Interviewer: What is the target, and where does the binder sit on it?

Designer: The target is a DUF4625 domain-containing protein from Bacteroidales, possibly just one domain of it. The binder, a nanobody of 118 residues, sits on a surface made mostly of loops and strands, where acidic side chains lie alongside hydrophobic ones.

Interviewer: The target sequence is: MKQIIYILFMFFAFIACDDTKVGYLEVDEVSYDPNTMIVQKNPDEEEEADRIERKYPWVSSPIQGILGTYPIHYKIAGVHTSDGDVESFYNEVQLRGDSCFEVPFENSIKEGTYYIDVNIYNQGYSLVRDSLFIIVVE

The starting nanobody is: ELQLVESGGGLVQAGGSLTVSCAASGFTFRVYAMHWSRQAPGKERELVATIRSSGTTRYADTVKGRFTISRDNAKNTLYLQMNSLKPEDTAMYYCARTTRGPDYQFYWGQGTQVTVSG

Backbone model:
């Protein structure tokens, strides 16, 4: 009777520990700066001479103001547009491990304005920021 | 040394007009896209208007029809004419130049304060 009670107590304690979240994640103050990246499908020859010569992609700044337990991961949670095409956006745009958006120099994204929701997550937490970054394709 | 110096901010009554300007030095002004952004207290910095080296312009929806961006390449000066000002236009206004290379970043000026009362 006593030994069975101790075994059940220890088993119950293991189950409780398995549900404990670890770490933290605070995303209320995160931002991109600038919060808008303007992508030219036909880049201006004077402004973007180096990009045209070397075929550089368009790469955003990383998220600023992240507070949380590493590793922290990022993915696109949603994309909204009234004048573009969401499918063409998903075919071309990457969100890399440093939270940077990358658009290839040569891309098939329909011209338009794309509002991007970002999922920020780690082991214990997953949070979404709506319309955190804007890509304008023109 | 690259410098962007904004001026012309101030206090304006709602419905009024104001022009802010940005004196640029230390780079070849005419070959860069130039931008105006603004930041109200407690808000993210918002891209307001862009003018390309070609003269092509783009505006945020919040200011379309009220604001006009322009440039004078002979004077290395960027302008923002703001008409029909609203209290929600109250912000620090920043001149910006786009960086070159793959990274999409801005060089920022110090800002000029625009306050719309009433």
């Amino acid at each position: 009777m006593k030994q069975i009670i101790y075994i059940l107590f220890m088993f119950f304690a293991f189950i409780a520990c398995d549900d404990t979240k670890v770490g933290y994640l605070e995303v209320d103050e995160v931002s991109y700066d600038p919060n808008t990246m303007i992508v030219q499908k036909n880049p201006d020859e004077e402004e973007e001479a180096d990009r045209i010569e070397r075929k550089y992609p368009w790469v955003s700044s990383p998220i600023q103001g992240i507070l949380g337990t590493y590793p922290i991961h990022y993915k696109i949670a949603g994309v909204h547009t009234s004048d573009g095409d969401v499918e063409s956006f998903y075919n071309e745009v990457q969100l890399r491990g440093d939270s940077c958006f990358e658009v290839p120099f040569e891309n098939s994204i329909k011209e338009g304005t794309y509002y991007i929701d970002v999922n920020i997550y780690n082991q214990g937490y997953s949070l979404v920021r709506d319309s955190l970054f804007i890509i304008v394709v023109e | 040394e690259l410098q962007l110096v904004e001026s012309g901010g101030g206090l304006v009554q709602a419905g009024g007009s104001l022009t802010v300007s940005c004196a640029a030095s230390g780079f070849t002004f005419r070959v860069y896209a130039m931008h105006w952004s603004r930041q109200a207290p407690g808000k993210e910095r918002e891209l307001v208007a862009t003018i390309r080296s070609s003269g092509t312009t783009r505006y945020a929806d919040t200011v379309k029809g009220r604001f006009t961006i322009s440039r004078d390449n002979a004077k290395n000066t960027l302008y923002l004419q703001m008409n029909s000002l609203k209290p929600e236009d109250t912000a620090m206004y920043y001149c910006a130049r786009t960086t070159r290379g793959p990274d999409y970043q801005f060089y920022w000026g110090q800002g000029t304060q625009v306050t719309v009362s009433g």

What kind of evidence do we have, and how does this nanobody meet the site?

Designer: The structures are computer models, and the effects on binding are predicted from them, not measured. Residues are numbered sequentially along each chain, without an antibody numbering scheme.

The nanobody's CDR1 and CDR2 loops form salt bridges with target Glu46, Glu47 and Glu138. CDR3 lies against a largely hydrophobic patch that includes target Pro34, Met37, Tyr56 and Trp58. The framework takes part too, reaching target residues such as Asp33, Ile38 and Arg129. This design is our initial running best.

Interviewer: What does the mutation P102V, in CDR3, do?

Designer: It is predicted to impair binding severely. In the running best, binder Pro102 rests against target Tyr56 and shares a backbone hydrogen bond with target Val59. With valine, the nanobody has no reliable modelled position, so there are no new contacts to compare. Valine is also small and hydrophobic, which suggests that the missing feature is proline's ring, either for its fit or for its restraint on the loop.

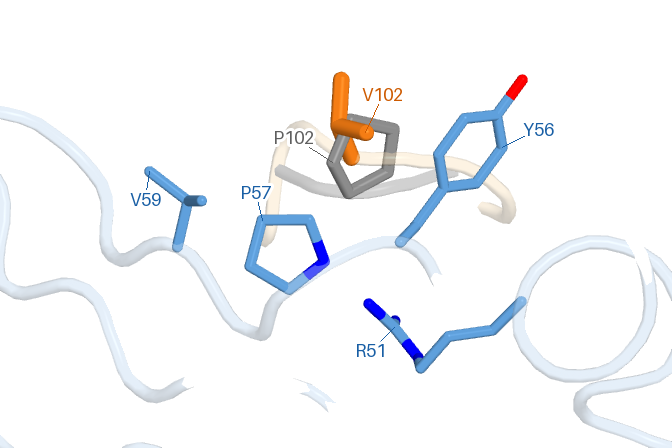
Close-up of P102V, with the old side chain in gray, the new one in orange, and target Arg51, Tyr56, Pro57 and Val59 in blue. In every panel, a dashed line is a polar contact in that particular model; a bond that most other predictions lack is treated as absent in the text.

Interviewer: And threonine at the same position, P102T?

Designer: The predicted effect is again strongly negative. No dependable pose emerges, so I cannot say what becomes of the contacts with target Tyr56 and Val59. Threonine and valine differ in polarity, but both branch close to the backbone and neither has a ring. Their shared result points toward loop shape as the cause.

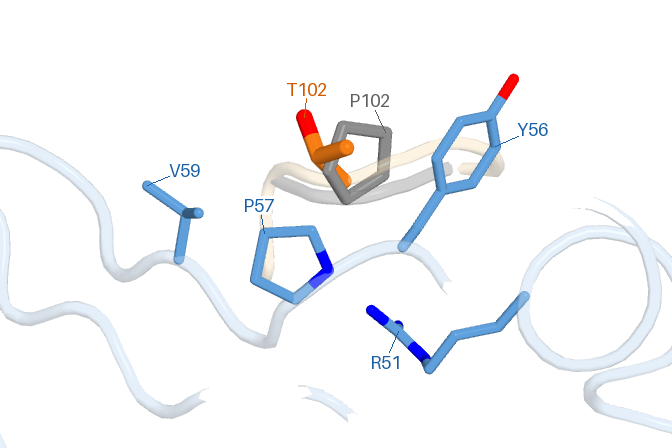
The P102V position is shown here with the mutation P102T, beside target Arg51, Tyr56, Pro57 and Val59.

Interviewer: How does R52Y, in CDR2, fare?

Designer: This candidate is predicted to impair binding greatly. Binder Arg52 lies against target Gln40 and Glu47 and forms salt bridges with both Glu47 and Glu138. The tyrosine variant cannot be placed with confidence. A large, neutral ring plausibly cannot serve two carboxylates as arginine's flexible, charged side chain does.

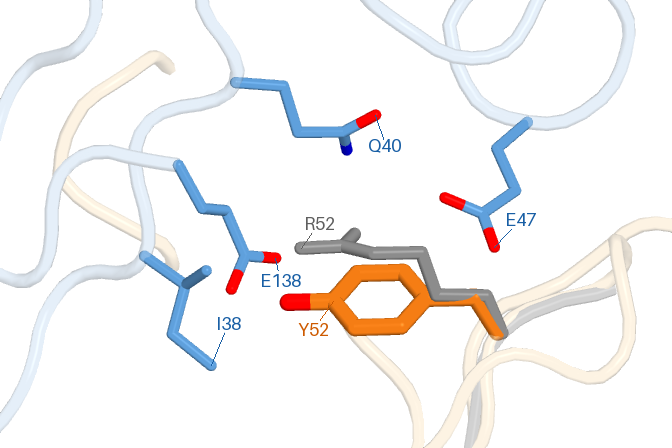
R52Y is laid onto the earlier design's pose, with target Ile38, Gln40, Glu47 and Glu138.

Interviewer: What about G101P, back in CDR3?

Designer: It has a large negative predicted effect. The backbone of binder Gly101 makes a hydrogen bond to target Arg51, while the proline variant gives no trustworthy arrangement to inspect. Glycine allows the widest range of backbone angles and proline the narrowest, so the loop may need a bend here that proline cannot adopt.

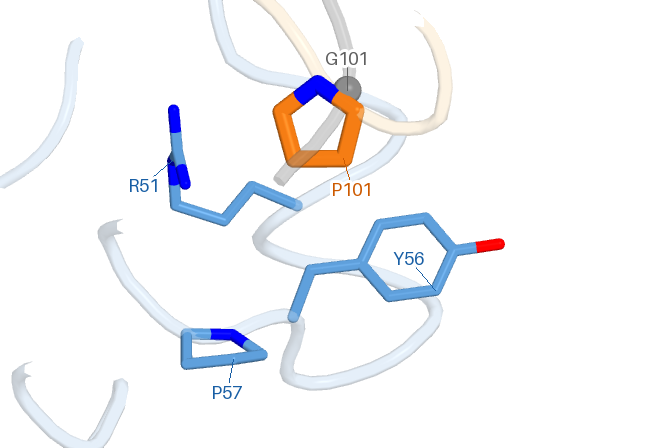
G101P is shown with target Arg51, Tyr56 and Pro57.

Interviewer: Further along that loop, what happens with Y104M?

Designer: The predicted effect is negative. Binder Tyr104 nestles among target Pro34, Met37, Ile38 and Trp58, hydrogen-bonds to the backbone of Ile38, and pairs its own backbone with that of Val59. Methionine keeps the Met37, Trp58 and Val59 contacts but gives up the others.

Elsewhere, binder Gly101 loses its bond to target Arg51. Binder Ala33 gains a backbone bond to target Glu47, and binder Glu44 and Arg45 pick up target Asn35, apparently without making up the difference. Methionine seems to replace only part of what the ring and hydroxyl provide.

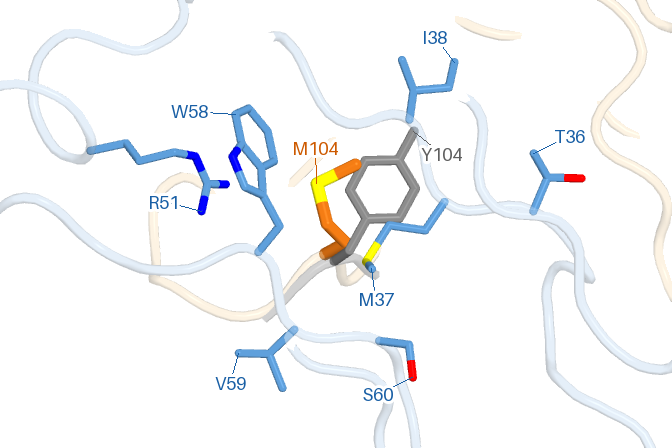
Y104M appears among target residues including Met37, Ile38, Trp58 and Val59.

Interviewer: What does R52N do in CDR2?

Designer: Asparagine is predicted to impair binding sharply, so the starting design remains the running best. Arginine's salt bridges to target Glu47 and Glu138 are no longer possible, and the modelled pose is too uncertain to show any substitute. Asparagine can form hydrogen bonds, but it may be too short to span the two glutamates.

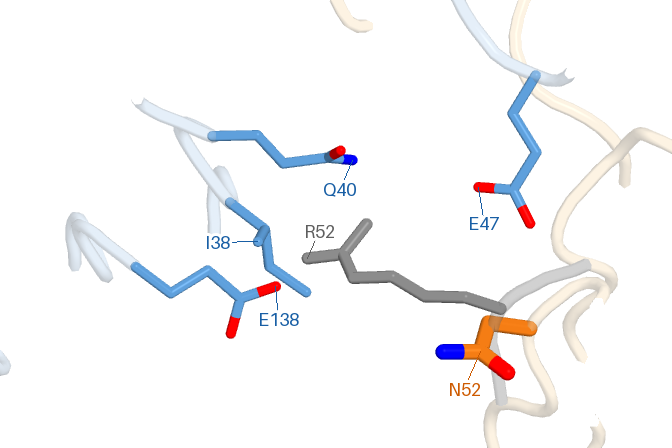
R52N is drawn with target Ile38, Gln40, Glu47 and Glu138.

Interviewer: How does D103I, in CDR3, fare?

Designer: It is predicted to improve binding greatly, and this candidate becomes the running best. Binder Asp103 only grazes target Val59, whereas isoleucine packs against it. Binder Trp108 also gains contact with target Pro34. The likely reason is that a branched hydrocarbon suits a neighbouring valine, while a carboxylate is costly to draw away from water. Removing a negative charge near an acidic site may help as well.

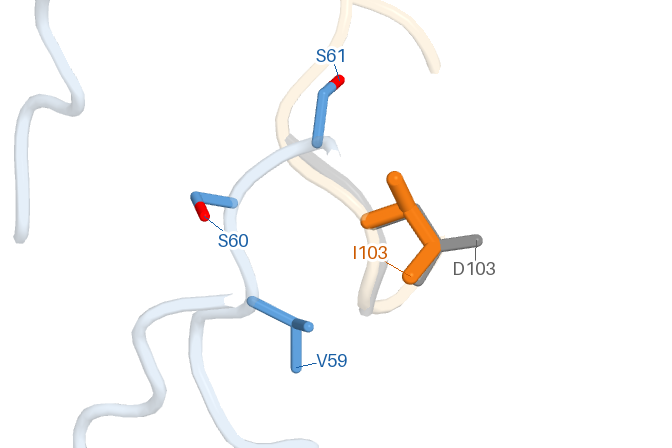
D103I is shown beside target Val59, Ser60 and Ser61.

Interviewer: With Ile103 carried forward, what does T99N do in the same loop?

Designer: The predicted effect is positive, and the mutation joins the running best. Neither threonine nor asparagine makes a lasting contact with the target here. The differences appear in the framework: binder Arg45 gains a backbone hydrogen bond to target Asn35 and loses its salt bridge with target Asp33. Binder Trp108 gains a hydrogen bond to that aspartate, while binder Leu47 loses a backbone bond to target Asn35. These exchanges do not clearly explain the gain.

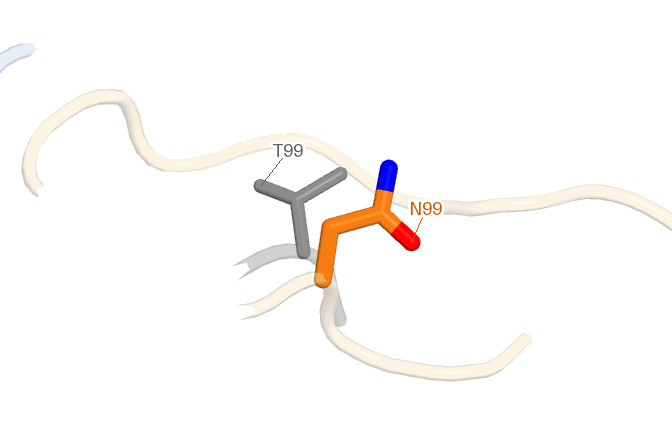
T99N is shown with no target residue near enough to be drawn.

Interviewer: What about I103P?

Designer: Proline there has a strongly negative predicted effect, so isoleucine stays. The packing of binder Ile103 against target Val59 gives way to glancing contact with Val59, Ser60 and Ser61. Its neighbours change too: binder Gly101 loses its bond to target Arg51, and binder Tyr104 comes away from target Trp58.

Binder Pro102 does gain packing against target Val59, and binder Arg52 a salt bridge with target Glu47. Still, a second consecutive proline probably distorts the loop while removing a useful side chain.

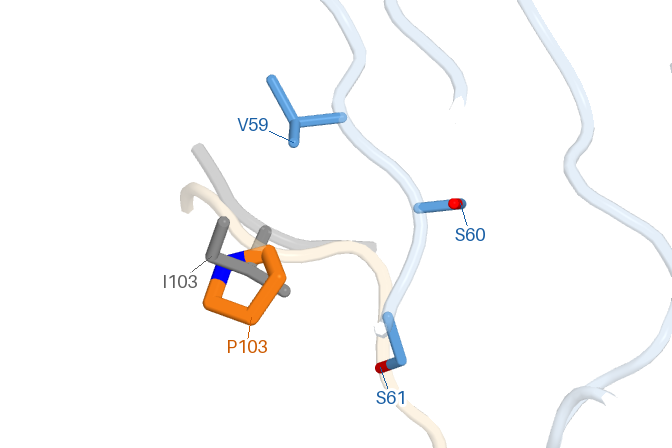
I103P is drawn alongside target Val59, Ser60 and Ser61.

Interviewer: Over in CDR1, what is the result of V31T?

Designer: This mutation is predicted to improve binding, and it is carried forward with Asn99 and Ile103. Binder Val31 sits against target Glu46, while threonine only brushes Glu46 and Glu47. Binder Arg52 regains the salt bridge with target Glu47 seen in the starting design, and binder Trp108 loses its packing against target Asp33.

Threonine is close to valine in shape, with a hydroxyl in place of a methyl. That may be more comfortable beside two carboxylates, even with less direct contact, though the benefit could also come through the salt bridge.

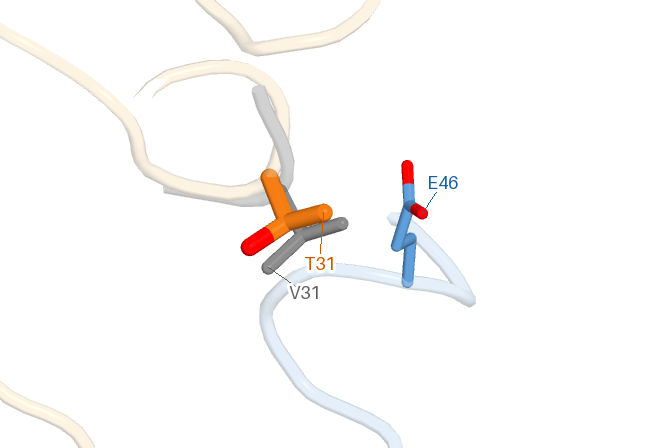
V31T is shown next to target Glu46.

Interviewer: And Q105Y, in CDR3?

Designer: The predicted effect is negative, and glutamine stays. Both side chains make only marginal contact with target Pro34 and Ser61, so the aromatic ring adds no real packing. The contacts leave the decline unexplained.

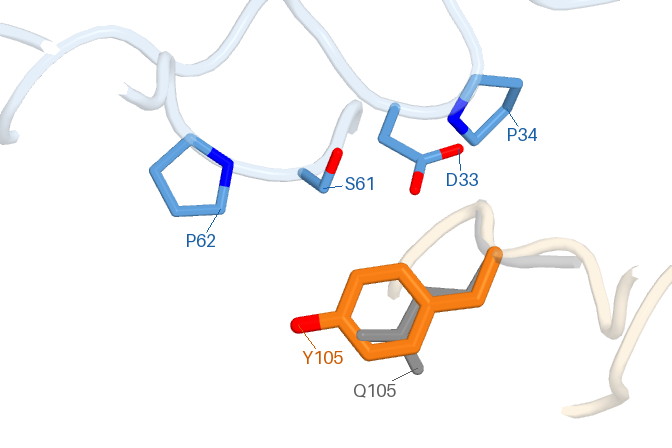
Q105Y appears with target Asp33, Pro34, Ser61 and Pro62.

Interviewer: How does R52H, in CDR2, compare with the running best?

Designer: Predicted binding is essentially unchanged, and the running best keeps arginine. Binder Arg52 lies against target Gln40 and forms salt bridges with Glu47 and Glu138. Histidine packs against all three and hydrogen-bonds to both glutamates. Meanwhile, binder Tyr104 gains packing against target Ile38, and binder Ser53 loses a hydrogen bond to target Glu47.

Salt bridges therefore seem dispensable if the side chain has the geometry to engage both glutamates. Tyrosine and asparagine presumably lack that fit, although those candidates are built on the starting design, so the comparison is imperfect.

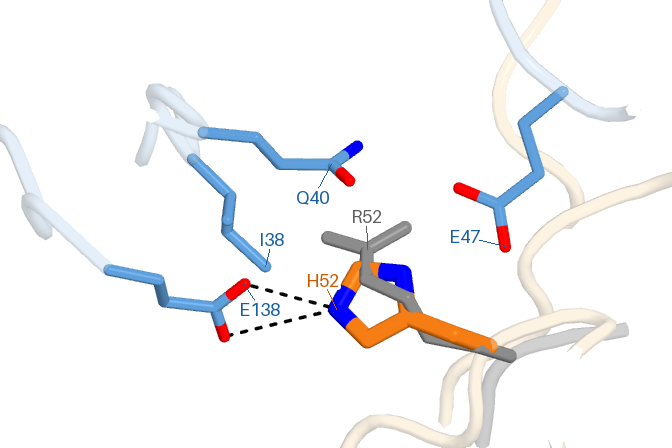
R52H is shown among target Ile38, Gln40, Glu47 and Glu138.

Interviewer: What does A33Y do in CDR1?

Designer: It is predicted to impair binding by a wide margin. Binder Ala33 scarcely reaches target Glu47. Tyrosine presses against target Gln40, Asp44 and Glu47, with a hydrogen bond to Gln40 and a backbone bond to Glu47.

The rest of the interface shifts, however. Binder Arg30 loses its salt bridge with target Glu46, binder Leu47 leaves target Ile38, and binder Arg45 loses its backbone bond to target Asn35. New links form from binder Arg45, Leu47 and Asp61 to target Asp33, Asn35 and Tyr115, respectively. My inference is that the bulky ring makes its local contacts at the expense of the overall fit.

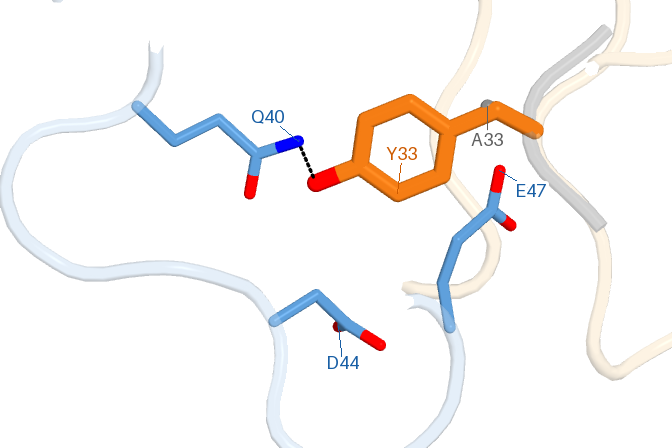
A33Y is drawn with target Gln40, Asp44 and Glu47.

Interviewer: What about G101N, in CDR3?

Designer: Its predicted effect is negative. Binder Gly101 bonds to target Arg51 through its backbone, whereas asparagine loses that bond and hardly meets the arginine. Together with the proline result, this suggests that the position depends on glycine's backbone freedom or its small size.

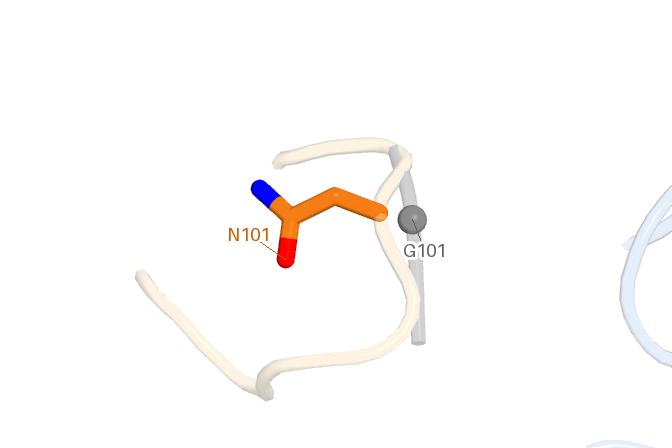
G101N is shown without target residues, as none lies close enough to be drawn.

Interviewer: And Y104V, in the same loop?

Designer: Valine is predicted to impair binding, so tyrosine stays. In the running best, binder Tyr104 packs against target Pro34, Met37 and Trp58 and makes hydrogen bonds with Ile38, Val59 and Ser61. Valine retains only the Met37 packing and the backbone pairing with Val59. Binder Pro102 gains backbone bonds to target Arg51 and Val59, which apparently do not compensate. As with methionine, hydrophobic character alone seems insufficient without tyrosine's broad ring and hydroxyl.

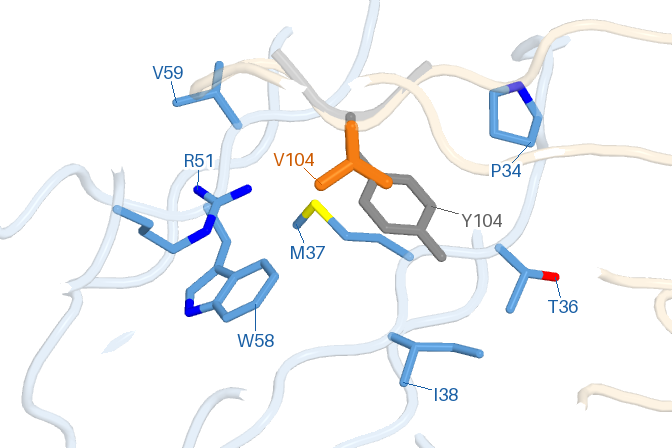
Y104V appears among target residues including Pro34, Met37, Ile38, Trp58 and Val59.

Interviewer: Which candidate is best overall?

Designer: The one combining V31T, T99N and D103I. Its predicted binding is far better than that of the starting design, and its interface is modelled with confidence.

Its sequence is: ELQLVESGGGLVQAGGSLTVSCAASGFTFRTYAMHWSRQAPGKERELVATIRSSGTTRYADTVKGRFTISRDNAKNTLYLQMNSLKPEDTAMYYCARTNRGPIYQFYWGQGTQVTVSG

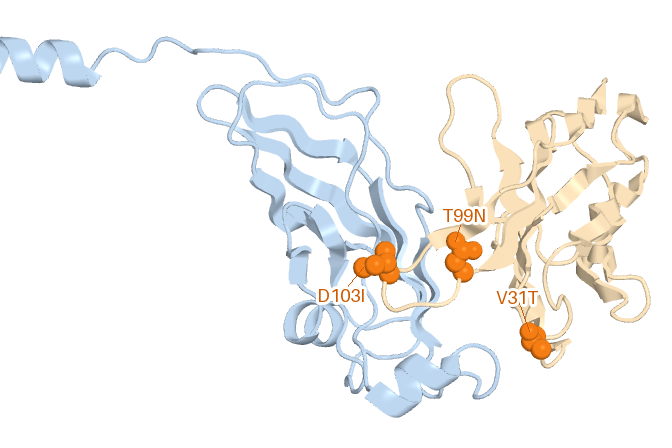
The whole final complex is shown with the target in pale blue, the binder in pale orange, and the side chains changed by V31T, T99N and D103I as orange spheres.

Interviewer: What does this target want from a binder?

Designer: The predictions favor a CDR3 that fits the hydrophobic patch closely. That means glycine at binder position 101 for the backbone bond to target Arg51, proline at 102 against target Tyr56, and a hydrophobic side chain like isoleucine at 103 against target Val59. At 104 they favor tyrosine, which combines broad packing with a hydrogen bond to the target backbone.

Facing the acidic residues, they favor arginine or histidine at binder position 52 to engage target Glu47 and Glu138, polar threonine over valine at 31, and small alanine over tyrosine at 33. Asparagine is preferred at 99, for unclear reasons. The modelled interface also draws on binder Arg30 and Ser53 near the glutamates, Phe106, and framework residues such as Leu47 and Trp108, though no candidate varies them.

The predictions argue against replacing binder Gly101, Pro102 or Tyr104, against aspartate or proline at 103, against asparagine at 52, and against tyrosine at 33, 52 or 105. They favor side chains that suit their immediate neighbours while preserving the fit of the rest of the interface.